Side-chain recognition of a TRASH domain-containing protein by an antibody Fv

The target, a TRASH domain-containing protein, had this sequence: MFCRHSRHKHETETNDKTKDPVCGMVIDREKAVSKSEYMGKTYYFCSLDCKKTFDENPEKYLKKRSSASGHSCC

The starting antibody had these variable domains: VH: QVQLVQSGGGVVQPGRSLKLSCLASGYDIDDDIMNWVKQRPGRGLEWIGRILTILNSTHYNQDFKDRFTISRDKSKNTLYLQMNSLRPEDTAVYYCARGDKYEIYDWGQGTLVTVSS VL: DIQMTQSPSTLSASVGDRVTITCKASENVYDDLSWYQQKPGKAPKLLIYGADSLDTGVPSRFSGSGSGTDFTLTISSLQPDDFATYYCGQSYNVPRTFGQGTKVEVK

The site centred on the target segment from Lys19 to Val26, a short loop between strands, together with helical residues Asp49, Cys50, Lys60 and Tyr61 and the loop residue Arg65. Antibody residues are marked VH or VL, unmarked residues belong to the target, and numbering is sequential along each chain. Nothing was measured in the laboratory; structures and outcomes alike were computed. Each step was compared with the parent, the best design up to that point.

The first step combined VH Ile33 to Leu in CDR-H1 with VH Leu52 to Gly in CDR-H2, and the design ranked far lower. In the parent, VH Leu52 packed against Val22 and Cys23, which VH Ile33 also grazed. The variant could not be placed reliably on the target. Glycine plausibly left this nonpolar patch uncovered, although either mutation could have contributed.

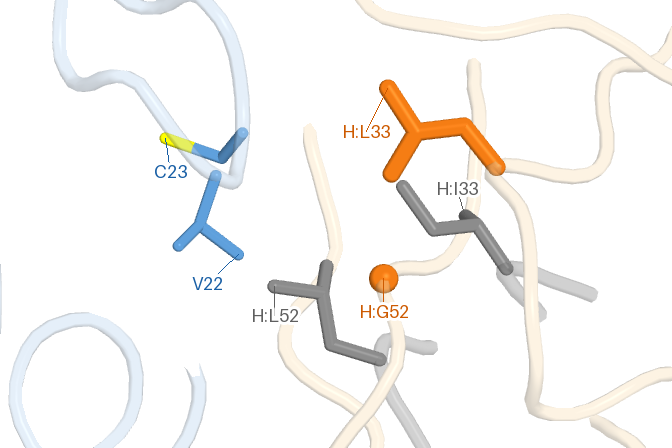
VH Ile33 to Leu and VH Leu52 to Gly beside Val22 and Cys23, with old side chains gray, new ones orange and target residues blue. Only one of the repeated predictions is pictured each time, with dashes for its possible hydrogen bonds; the description keeps to bonds found in a majority of the models.

VH Asp30 to Ala, in CDR-H1, left the ranking essentially unchanged. The aspartate had only brushed Lys60, and alanine made no lasting contact, suggesting that this peripheral charge contributed little. The parent was kept.

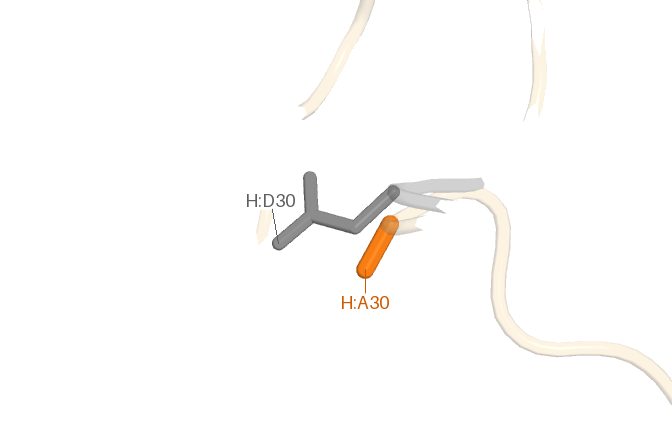
VH Asp30 to Ala, with the old binder laid onto the new pose and no target residue close enough to draw.

VH Met34 to Ala in CDR-H1, together with VH Tyr102 to Asn in CDR-H3, gave a better predicted binder. Neither original residue had held the target, nor did the alanine, while the asparagine lightly touched Lys19 and Lys64. The pose shifted, costing VH Lys101 its hydrogen bond to the Pro21 backbone and VH Glu103 its salt bridge with Arg65. These contacts did not explain the gain. Both mutations were carried forward.

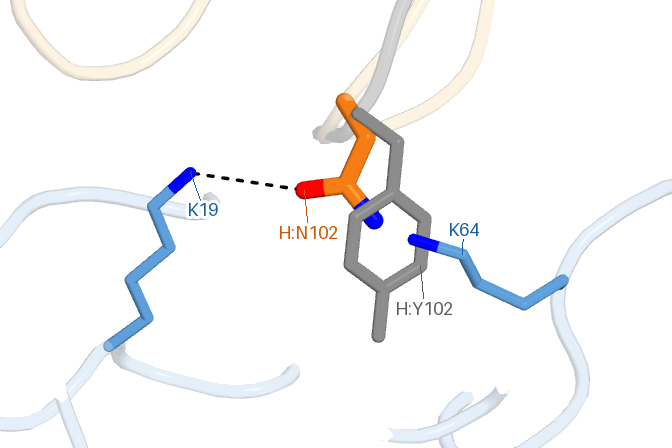
VH Tyr102 to Asn near Lys19 and Lys64, with the old binder laid onto the new pose.

With VH Tyr105 to Phe, in CDR-H3, the modelled interface scarcely changed in quality. Either ring packed against Arg65, so the hydroxyl appeared dispensable. VL Tyr30 gained a contact with Thr14, but the parent stayed.

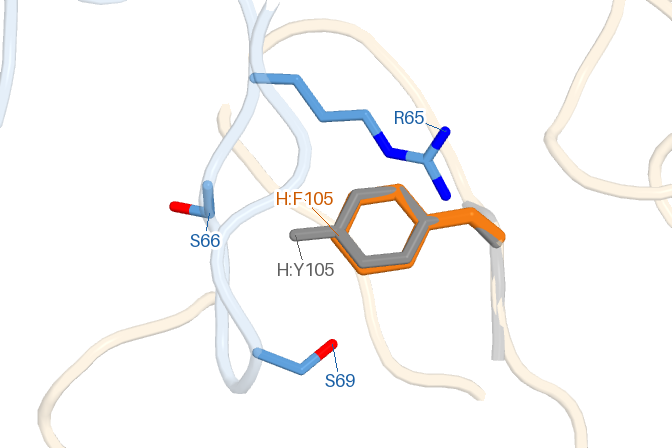
VH Tyr105 to Phe beside Arg65, Ser66 and Ser69.

VH Asn102 to Ser ranked level with the parent and was not retained. Serine gave up the faint contacts with Lys19 and Lys64, which implied that they had not been the source of the earlier gain.

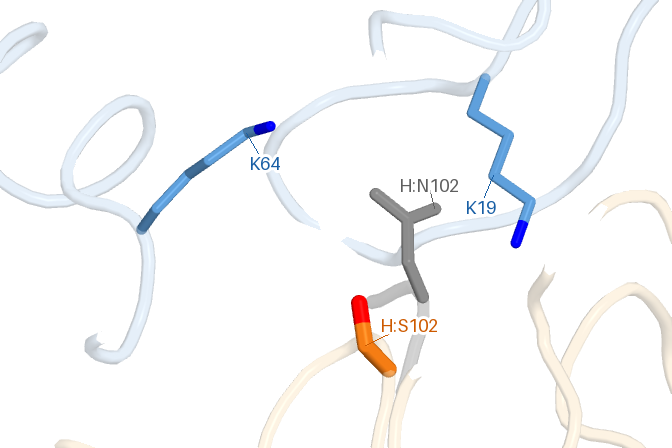
VH Asn102 to Ser near Lys19 and Lys64.

The next step paired VH Leu55 to Pro in CDR-H2 with VL Tyr49 to Leu in the framework, and predicted affinity decreased. VH Leu55 had rested on Asp49 and Cys50; proline reached these and also Val22 and Thr53. VL Leu49 packed on Arg65, which the tyrosine had only skimmed. More contacts thus made no better design. The pose moved, perhaps because proline constrained the loop, but the two effects could not be separated.

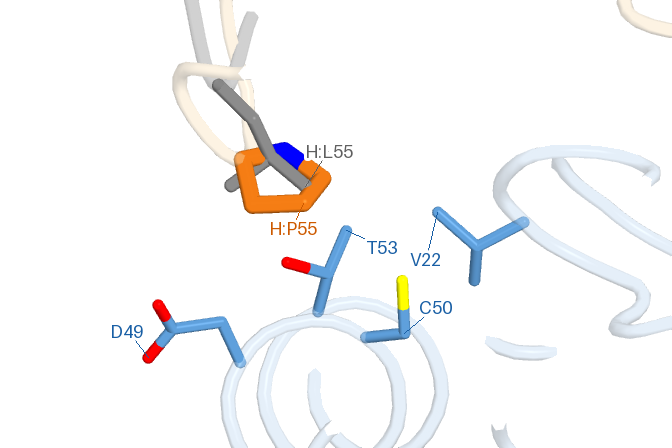
VH Leu55 to Pro among Val22, Asp49, Cys50 and Thr53.

VH Ile54 to Tyr, also in CDR-H2, produced a poorer predicted binder. Isoleucine had made no consistent contact, whereas tyrosine packed on Thr53. In the shifted pose, however, VH Asp31 lost its salt bridge with Lys60 and VH Leu55 left Cys50. The new contact seemed to come at the expense of existing ones, and the mutation was dropped.

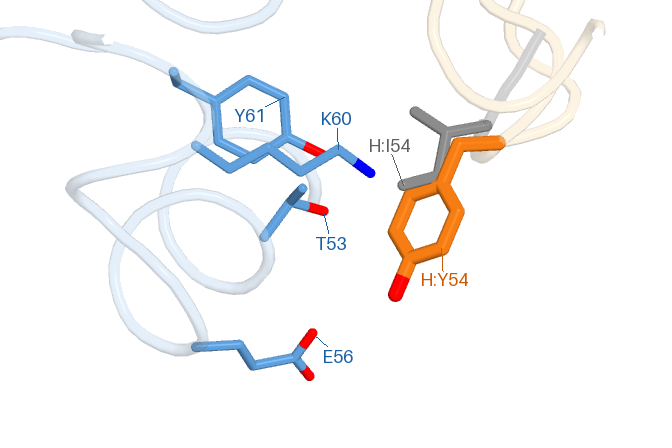
VH Ile54 to Tyr with Thr53, Glu56, Lys60 and Tyr61.

VH Asp31 to Ser in CDR-H1 and VL Leu54 to Ile in CDR-L2 together left predicted affinity about the same. The salt bridge with Lys60 gave way to a glancing contact, and neither residue at VL position 54 engaged the target. The ion pair was apparently expendable, as is common where water competes for both charges. The parent remained.

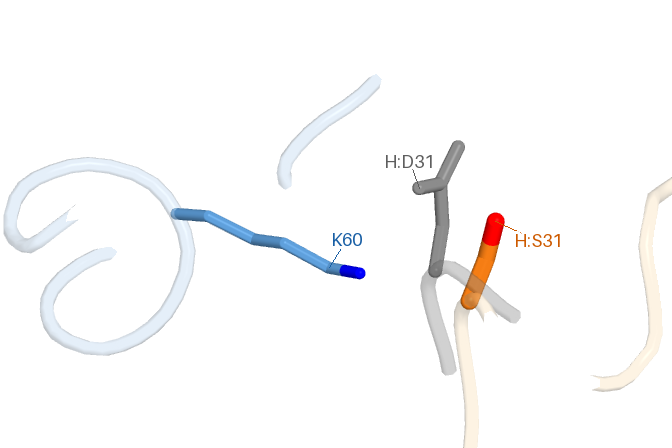
VH Asp31 to Ser beside Lys60.

Combining VH Thr53 to Ser in CDR-H2 with VH Lys101 to Pro in CDR-H3 made no appreciable difference to the ranking. VH position 53 stayed clear of the target. The lysine had packed on Pro21 and Gly24 and hydrogen-bonded to the Tyr61 backbone, while proline kept only the Gly24 contact. Why this loss was tolerated was unclear, and neither mutation was adopted.

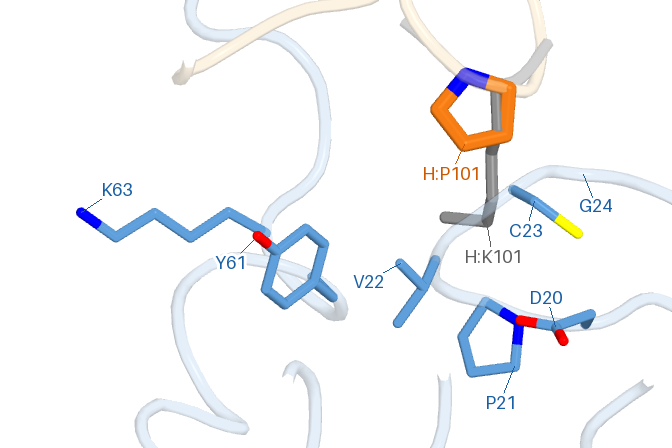
VH Lys101 to Pro with Asp20 through Gly24, Tyr61 and Lys63.

VL Tyr30 to Trp, in CDR-L1, was an equally good predicted binder, more or less. Tyrosine had no persistent partner, and the larger indole just reached Thr12 and Thr14, probably burying too little surface to matter. Tyrosine was kept.

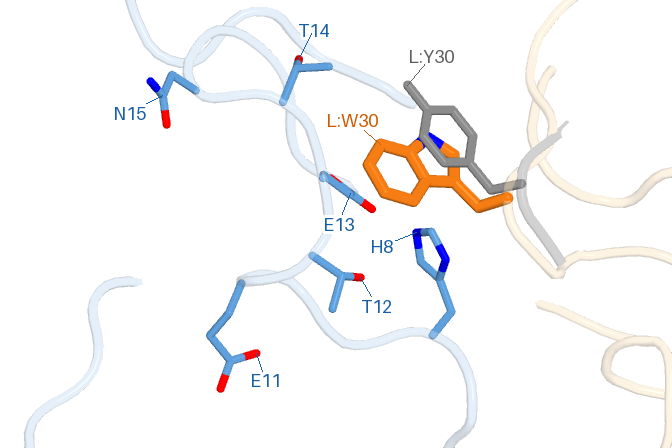
VL Tyr30 to Trp near His8 and Glu11 through Asn15.

On mutation of VH Ile54 to Ser, the modelled interface deteriorated. Serine made a marginal contact with Tyr61 where isoleucine had no steady partner, but the pose shifted and VH Leu55 again lost Cys50. Since a larger and a smaller polar residue had the same consequence, the branched isoleucine may have helped position its neighbour. It stayed in the parent.

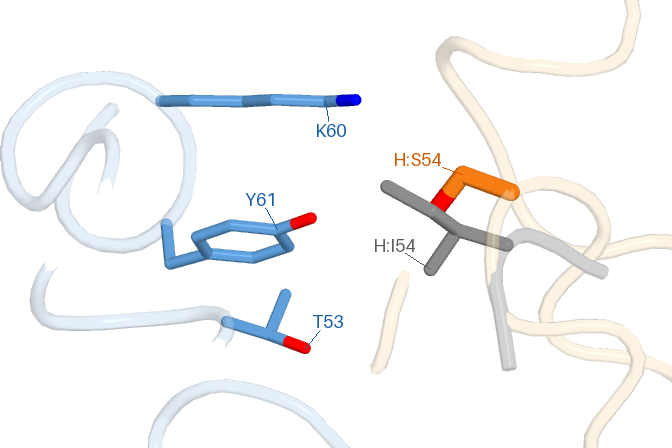
VH Ile54 to Ser with Thr53, Lys60 and Tyr61.

VL Pro95 to Glu, in CDR-L3, ranked higher and became the new parent. Neither residue made a stable target contact, so direct interactions offered no explanation. The pose did shift, and releasing the proline's backbone restraint may have let the loop settle differently against the strand bearing Met25 and Val26.

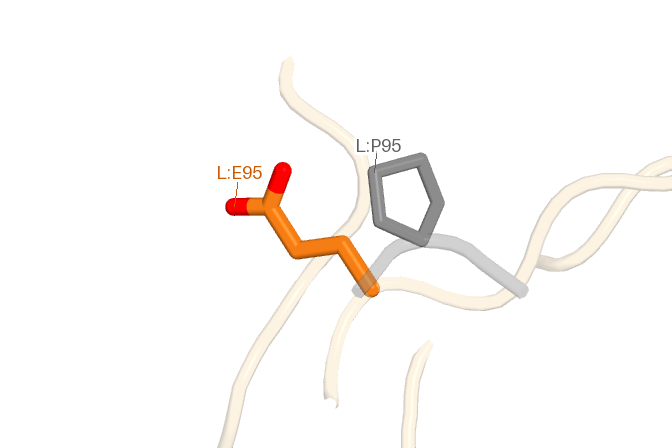
VL Pro95 to Glu, with no target residue close enough to draw.

When VH Leu55 was changed to Lys, predicted affinity decreased sharply. Leucine had covered both Asp49 and Cys50; lysine, in an altered pose, packed on Asp49 alone and formed no salt bridge despite the opposite charges. Taken with the proline variant, this suggested a need for leucine's particular nonpolar shape. The mutation was discarded.

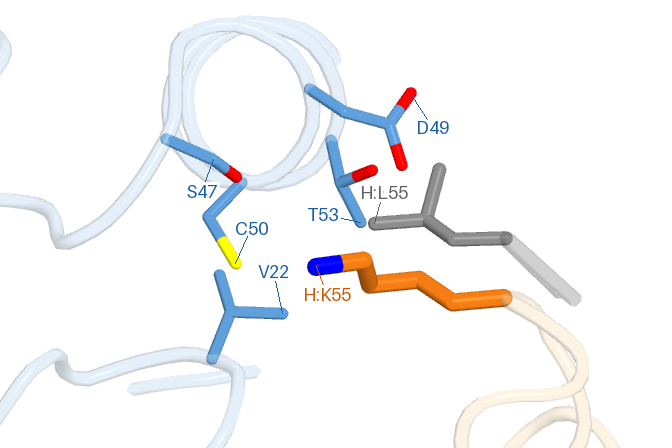
VH Leu55 to Lys with Val22, Ser47, Asp49, Cys50 and Thr53.

VH Tyr105 to Phe was then joined by VL Arg96 to Thr in CDR-L3, and the modelled interface improved. The ring still lay against Arg65, and VL position 96 had no steady contact before or after. Elsewhere, VH Leu52 regained Val22, VH Glu103 recovered its salt bridge with Arg65, and VL Asn93 hydrogen-bonded to the Val26 backbone, while the VL Ser91 backbone released Lys19. Removing a positive charge might suit a site rich in lysine and arginine. Phenylalanine alone had been neutral, but on an earlier parent, so the threonine's role remained an inference. Both mutations were kept.

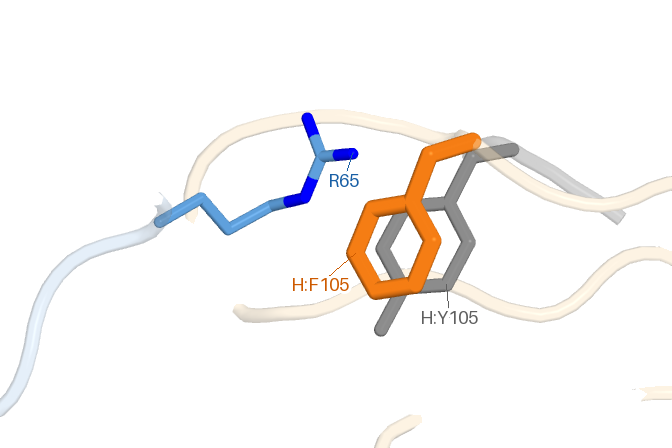
VH Tyr105 to Phe against Arg65.

VL Asn93 to Lys with VL Val94 to Leu, both in CDR-L3, ranked lower. Asparagine had packed on Val26 and bonded to its backbone; lysine did neither. Leucine added Gly24 to the valine's contact with Met25. Although VL Ser91 recovered its bond to Lys19, VL Tyr92 lost its own, VH His59 left Met25, and VH Lys101 lost a bond to the Pro21 backbone that it had by then regained. Either mutation could have disturbed the fit along the strand, and the parent stood.

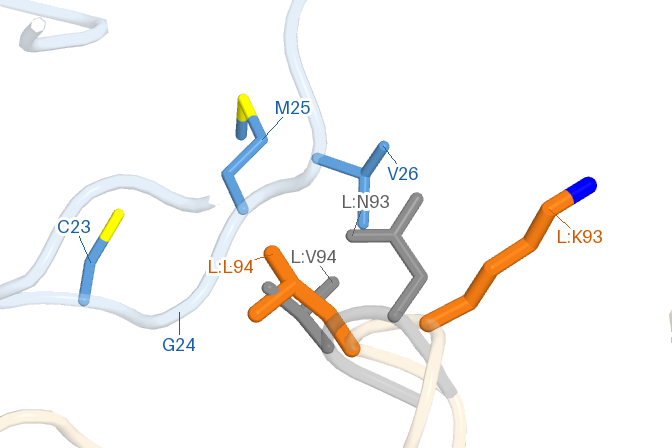
VL Asn93 to Lys and VL Val94 to Leu along Cys23, Gly24, Met25 and Val26.

The best design therefore carried VH Ala34, Asn102 and Phe105 with VL Glu95 and Thr96. It ranked far higher than the start, with moderate confidence in its predicted interface. Its sequences were: VH: QVQLVQSGGGVVQPGRSLKLSCLASGYDIDDDIANWVKQRPGRGLEWIGRILTILNSTHYNQDFKDRFTISRDKSKNTLYLQMNSLRPEDTAVYYCARGDKNEIFDWGQGTLVTVSS VL: DIQMTQSPSTLSASVGDRVTITCKASENVYDDLSWYQQKPGKAPKLLIYGADSLDTGVPSRFSGSGSGTDFTLTISSLQPDDFATYYCGQSYNVETTFGQGTKVEVK

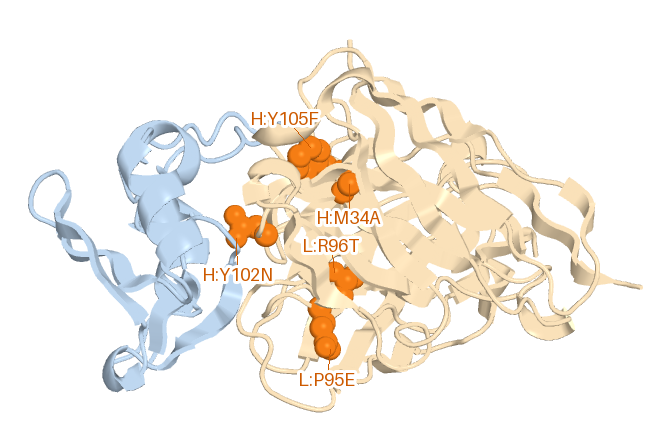
The whole final complex, with the target pale blue, the binder pale orange and side chains that differ from the start as orange spheres.

The predictions favored a nonpolar CDR-H2 surface: VH Leu52 over Val22 and Cys23, VH Leu55 over Asp49 and Cys50, and VH Ile54 beside it, reaching Thr53 in the final model. Along the strand, they favored the short amide of VL Asn93 at Val26 and the compact VL Val94 on Met25, tested only as a pair. An aromatic ring at VH position 105 suited Arg65, with or without a hydroxyl. Acidic partners for the target's basic residues also persisted, though untested: VH Glu103 and VL Asp55 for Arg65, and VL Asp32 for Lys19. VH positions 30, 31 and 101 and VL position 30 tolerated the mutations tried.

The predictions disfavored lysine at VH position 55, tyrosine or serine at VH position 54 and, within paired mutations, glycine at VH position 52, proline at VH position 55 and longer side chains at VL positions 93 and 94. They favored preserving the central packing while adjusting nearby loop residues that scarcely touched the target, as at VL position 95.